Biochemist: The target is an ester cyclase from Myxococcia: MGPPLRGYTESREAAGARYPESVERALEGEESVMLSPIECVKKVVECDNGRDAAGYRAILHDDYRAYVHGKEHSVGAEAEVATIEAWWKAASDVHLEILDVVETDGLVTLRYTLSGTNDGDLFGMPASGKKFHVENCTLLRVIDGKVQSAHRYSDTLGLMTQLGAMPGSD

The starting minibinder is: PEIVTDPAERRRYLVRGREVLDRLLDVFALLPDGDDDAATRAEMDRLLAELDYIGRRLGIPLEEVEKIDPDR

Structure prediction before any mutation:
Amino acid sequence: MGPPLRGYTESREAAGARYPESVERALEGEESVMLSPIECVKKVVECDNGRDAAGYRAILHDDYRAYVHGKEHSVGAEAEVATIEAWWKAASDVHLEILDVVETDGLVTLRYTLSGTNDGDLFGMPASGKKFHVENCTLLRVIDGKVQSAHRYSDTLGLMTQLGAMPGSD
Amino acid sequence: PEIVTDPAERRRYLVRGREVLDRLLDVFALLPDGDDDAATRAEMDRLLAELDYIGRRLGIPLEEVEKIDPDR
């Protein structure tokens, strides 16, 4: 986390001295408060639900790493953004609802539901038209106000069953 | 396919079925990796077909293969 720009922002007590308006606008862009680990993770969920790919990307470290069930899923923030965009296409109403958020020393545990209607192709599988509602848990490491890594534990059998993707589940 | 009745052969199918199911669930959880979509999809299809075959050989629903603990 970068230090607050105390001298910069707190110079209001020396208010008789003003920066040119153009400098103030640039400084306002850099005066954003660094998000706490919990705020960072909640912002991830907010961006996902709001389909804000640019906002989502901005809160990931460039070398972000995703793990699913203990296996490396992807490397790099752009790969993660591509993953959530694929979900948006597969279920236009996909929604994450936070159930629990617990933080210790920059490690955030997020328990949440993932729900929606599979109304688009899901990673090469034709849209099933079926609704889904599953519970996931993701552990996120936040460093300096950005997410460095995430480990997702998903109800994969529940999801496949609800989407009719298991053999004999027509 | 003909349902397997020999206990030793049924156990081998149960063990293999759990292995296939576990792999299928892992592959499906990784399916959003867009860089390997075609190869990952092909592997998923092969695992689904094998799991279906095993279920038919055992005469049980595929969900019941998931519940079986071969070490118990």

Structural biologist: Every structure and binding outcome here is a computed prediction, not a measurement.

Biochemist: What does L21E+L31V do to the binder?

Structural biologist: L21 in helix 1 grazes target M166, and loop residue L31 rests against target F123. The pair is predicted to weaken binding greatly. No reliable pose emerges; lost hydrophobic contact at either position could be responsible.

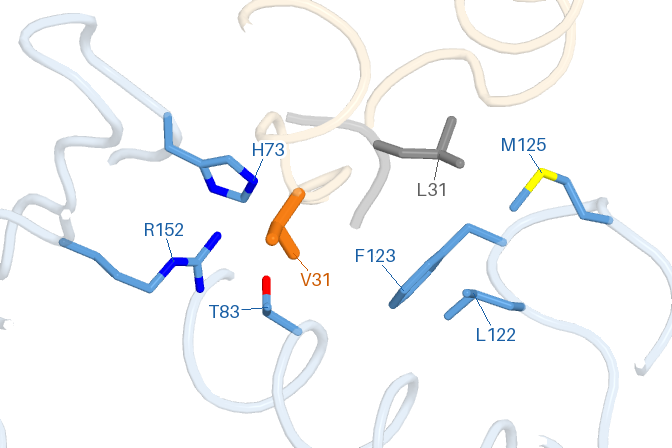
L31V near target F123 and M125, with the old side chain gray, the new one orange and target residues blue. Dashes in these pictures mark polar contacts in a single prediction; a bond that most other predictions lack is treated as absent in the text.

Biochemist: And L30R+D52P?

Structural biologist: L30 in helix 1 touches target V68 and H73; D52 in helix 2 meets target P167. The variant underperforms in silico and cannot be placed confidently. Proline may disrupt the helix, but arginine could also contribute.

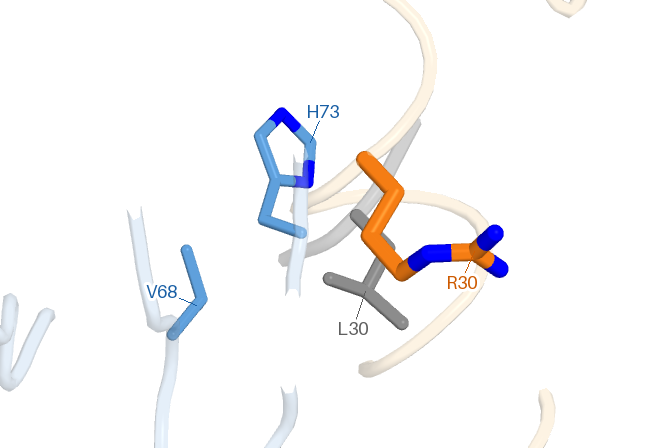
L30R beside target V68 and H73.

Biochemist: What about F28K?

Structural biologist: F28 in helix 1 sits among target M125, T156, L159 and M160. The modelled interaction gets much weaker, with no dependable pose. This largely nonpolar patch probably accommodates a charge poorly.

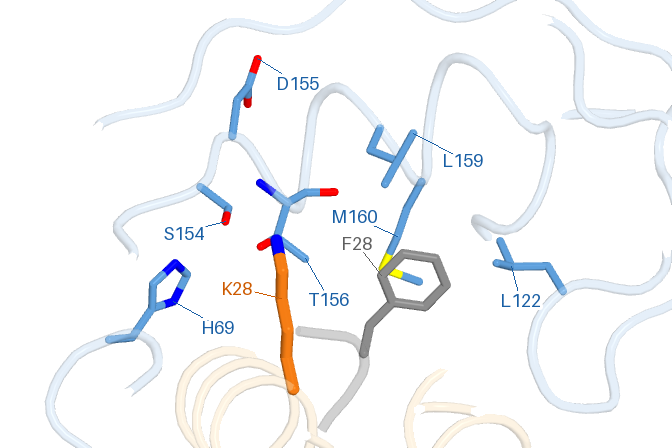
F28K with target T156, L159 and M160.

Biochemist: And F28I, against that same patch?

Structural biologist: It is disfavored by the calculation, though less than lysine. The pose is uncertain, but hydrophobicity alone seems insufficient without phenylalanine's size and shape.

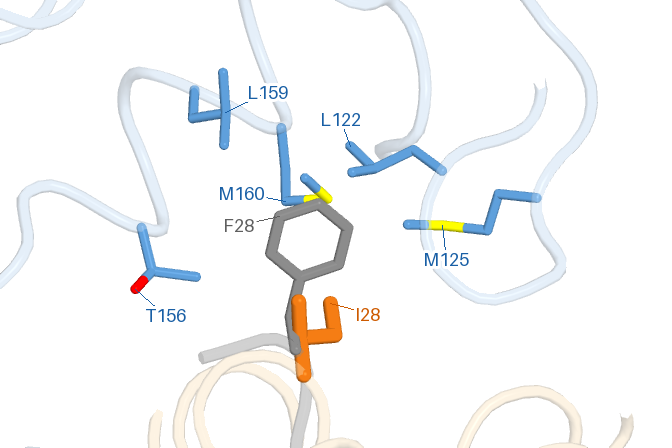
F28I with target M125, T156, L159 and M160.

Biochemist: What happens with D37P?

Structural biologist: D37 in helix 2 has no persistent target contact. The substitution is predicted to strengthen binding and gives the current lead. Proline makes no lasting contact either, but binder P32 gains target T83, and binder R23 no longer lies near the like-charged target K71. Stiffening the helix's start may reposition the preceding loop.

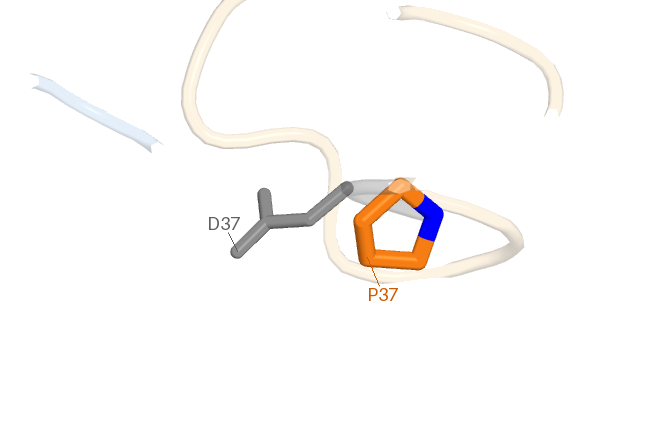
D37P, with no target residue close enough to draw.

Biochemist: How does L30Q+D33P fare?

Structural biologist: L30 now touches target K71 and H73, with a backbone hydrogen bond to the latter; loop residue D33 has no steady partner. The pair is computed to be favorable and is carried forward. Q30 keeps that bond and adds one to target V68's backbone. Binder P32 gains a backbone bond to target H73, while F28 loses target M125. Both the amide and a stiffer loop could help.

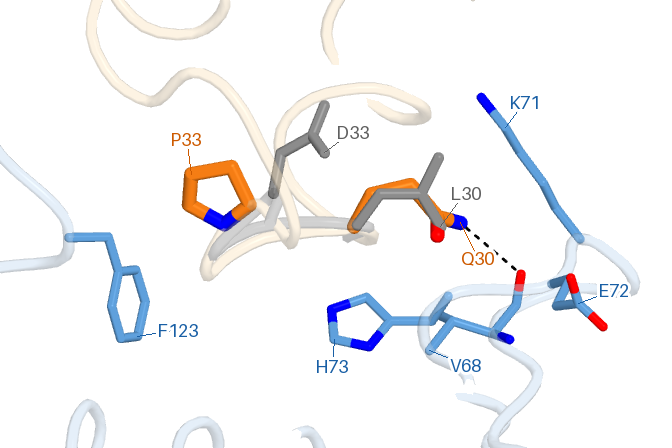
L30Q+D33P near target V68, K71 and H73.

Biochemist: What does A29I do?

Structural biologist: A29 in helix 1 lies against target H69 and T156. Isoleucine is strongly disfavored by the calculation. It adds target V68, but binder Q30 loses both hydrogen bonds, suggesting that the extra bulk displaces its neighbor.

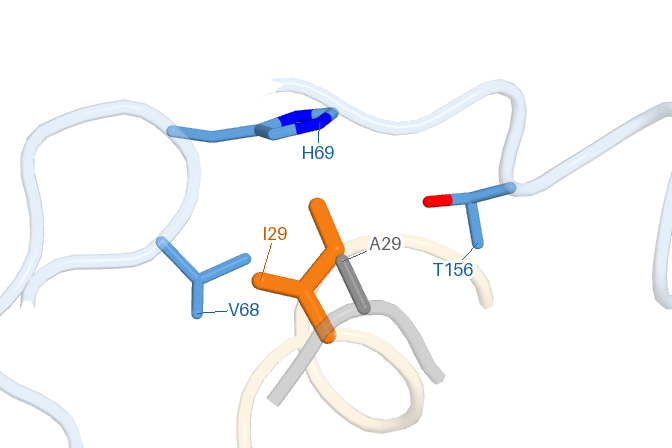
A29I beside target V68, H69 and T156.

Biochemist: And L62M?

Structural biologist: L62 in helix 3 contacts target P167. Predicted binding is essentially unchanged, so leucine stays. Methionine only brushes target M166 and P167, apparently offering no advantage.

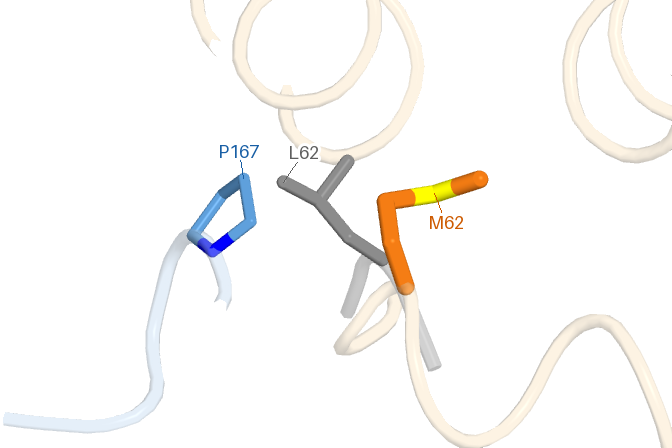
L62M beside target P167.

Biochemist: What about L31R?

Structural biologist: L31 leans on target F123, and the modelled interaction gets weaker with arginine. That contact survives, but binder P32 loses target T83 and its bond to target H73. The long, charged side chain may unsettle the loop.

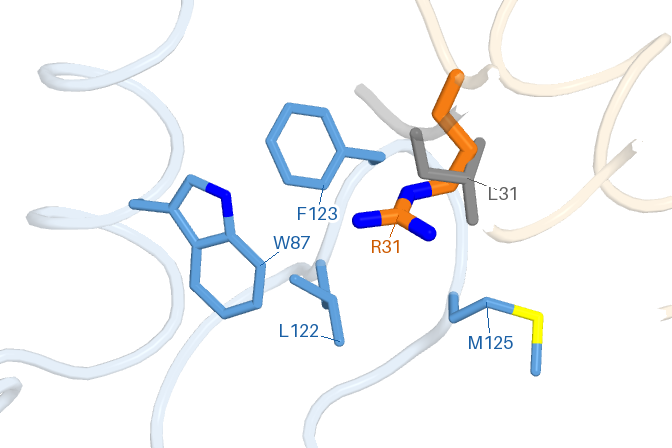
L31R near target L122, F123 and M125.

Biochemist: How does the round with L25Q+L48A go?

Structural biologist: L25 in helix 1 covers target T156 and L157; L48 in helix 2 meets target P167. The pair is computed to be unfavorable. A48 retains its partner, while Q25 merely skims target T156, L157 and M160. Poorer nonpolar packing is plausible, though neither substitution is isolated.

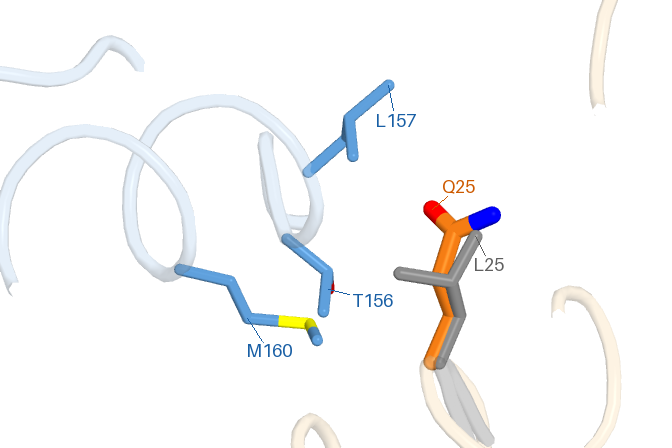
L25Q with target T156, L157 and M160.

Biochemist: And P32L?

Structural biologist: Loop residue P32 touches target T83, A86 and F123, and its backbone bonds to target H73. The variant outperforms in silico, becoming the current lead. L32 contacts only target H73, but binder F28 gains target L122 and M125, and binder L24 gains target M166. Freeing the loop may let helix 1 seat better.

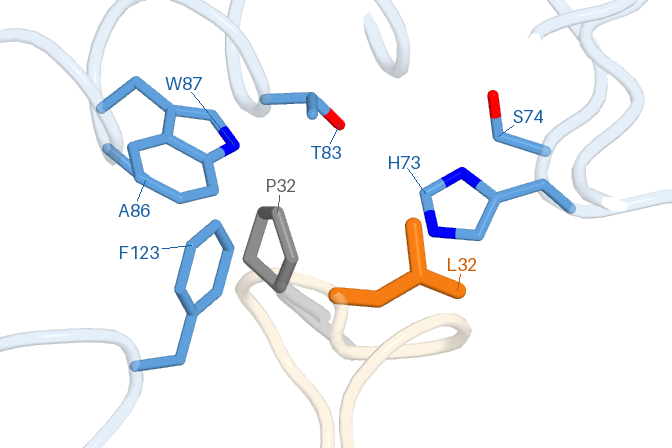
P32L near target H73, T83, A86 and F123.

Biochemist: What does Q30Y+M44A do?

Structural biologist: Q30 hydrogen-bonds to target V68 and H73; M44 in helix 2 touches target M125. Together they are predicted to weaken binding sharply when replaced. Y30 keeps the V68 bond but not the H73 one, A44 loses its partner, and binder L24 and F28 shed contacts. Added bulk, lost methionine packing or both could explain it.

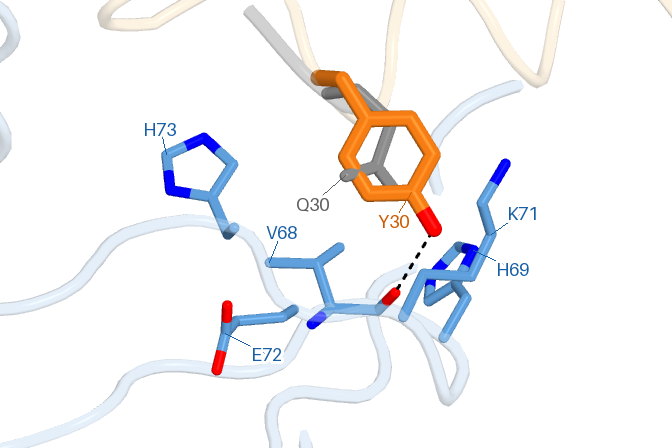
Q30Y beside target V68, K71 and H73.

Biochemist: And F28Y+Q30I?

Structural biologist: F28 nestles among target L122, M125, T156, L159 and M160, while Q30 holds those same bonds. The modelled interaction gets far weaker. The pose shifts: Y28 bonds to target A165's backbone but keeps only M125 and M160 of that patch, and I30 touches just target K71. The hydroxyl may redirect the ring, and isoleucine cannot replace the amide's bonding.

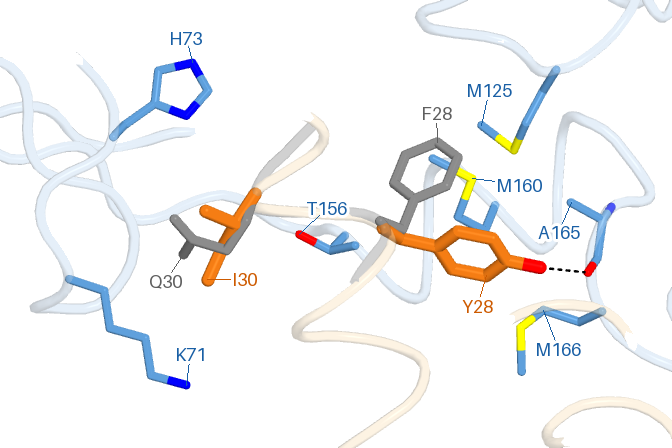
F28Y+Q30I with target K71, M125, M160 and A165.

Biochemist: What about L48V+L62P?

Structural biologist: L48 contacts target M166 and P167, and L62 shares the latter. The pair is favored by the calculation and joins the current lead. V48 keeps target P167, P62 grazes target P167 and G168, and binder V65 now reaches target P167. Helices 2 and 3 may fit better around that proline, through either substitution.

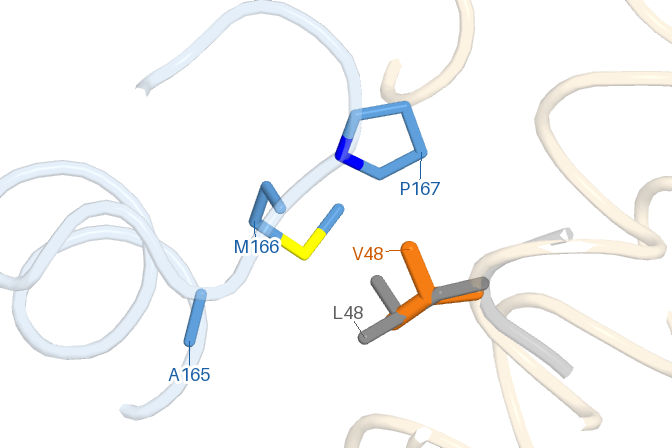
L48V beside target A165, M166 and P167.

Biochemist: How does L25A fare?

Structural biologist: L25 still covers target T156 and L157. Alanine underperforms in silico. It touches both, but presumably buries less surface, and binder V65 loses target P167.

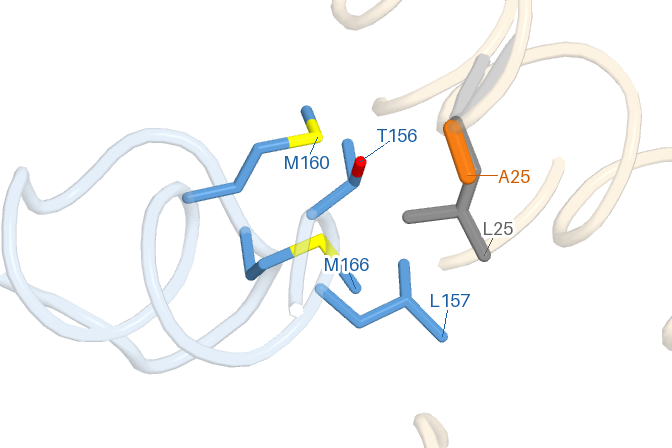
L25A with target T156, L157 and M160.

Biochemist: And P33Q?

Structural biologist: P33 now rests against target A82, T83 and F123. Glutamine is computed to be highly unfavorable. It forms hydrogen bonds with target H73, T83 and R152, yet binder Q30 loses its bond to target V68, and binder L24 and F28 lose contacts. Proline probably holds a loop shape that supports helix 1.

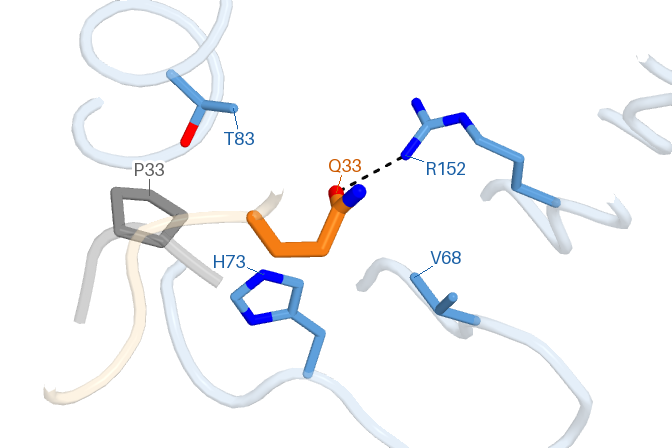
P33Q near target V68, H73, T83 and R152.

Biochemist: What does L32T+P33M do?

Structural biologist: L32 touches target H73, and P33 has the partners just described. The pair is predicted to weaken binding greatly. T32 moves to target W87 and F123, and M33 to target V68, H73 and R152, while binder D26 loses its salt bridge with target K71. This again suggests a rearranged loop, though threonine may share responsibility.

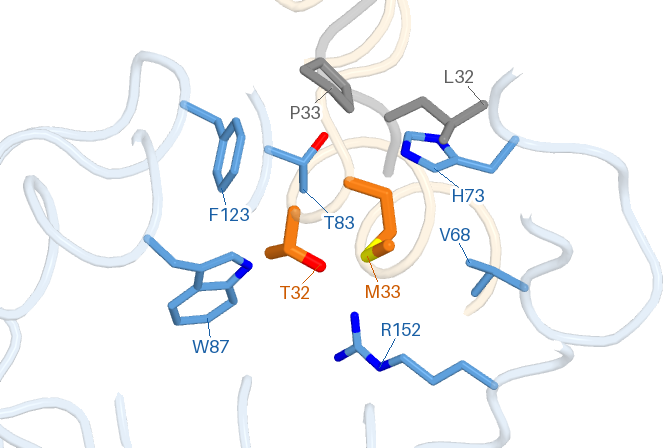
L32T+P33M near target H73, W87, F123 and R152.

Biochemist: Which design comes out best overall?

Structural biologist: The one carrying L30Q+P32L+D33P+D37P+L48V+L62P, which far outperforms the start in silico: PEIVTDPAERRRYLVRGREVLDRLLDVFAQLLPGDDPAATRAEMDRLVAELDYIGRRLGIPPEEVEKIDPDR

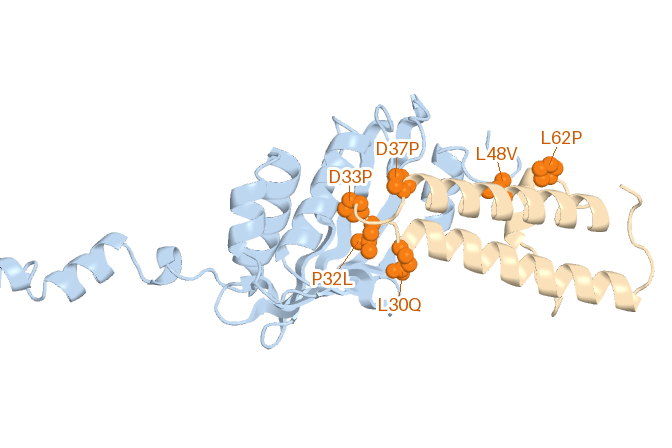
The final complex, with the target pale blue, the binder pale orange and side chains differing from the start as orange spheres.

Biochemist: So what does this target want from a binder?

Structural biologist: The predictions favor a hydrophobic face on helix 1: phenylalanine at 28 against target L122, M125, T156, L159 and M160, flanked by leucines at 24 and 25, with a small residue at 29. Beside it, binder D26 pairs with target K71, and Q30 hydrogen-bonds to target V68 and H73.

They also favor leucines at 31 and 32, prolines at 33 and 37, and nonpolar contacts from binder M44 to target M125 and from binder V48 and V65 to target P167, although several of these were never varied alone. They disfavor positive charge at 28 or 31, bulk at 29, a shortened side chain at 25 and replacing proline at 33, even when the replacement brings new hydrogen bonds.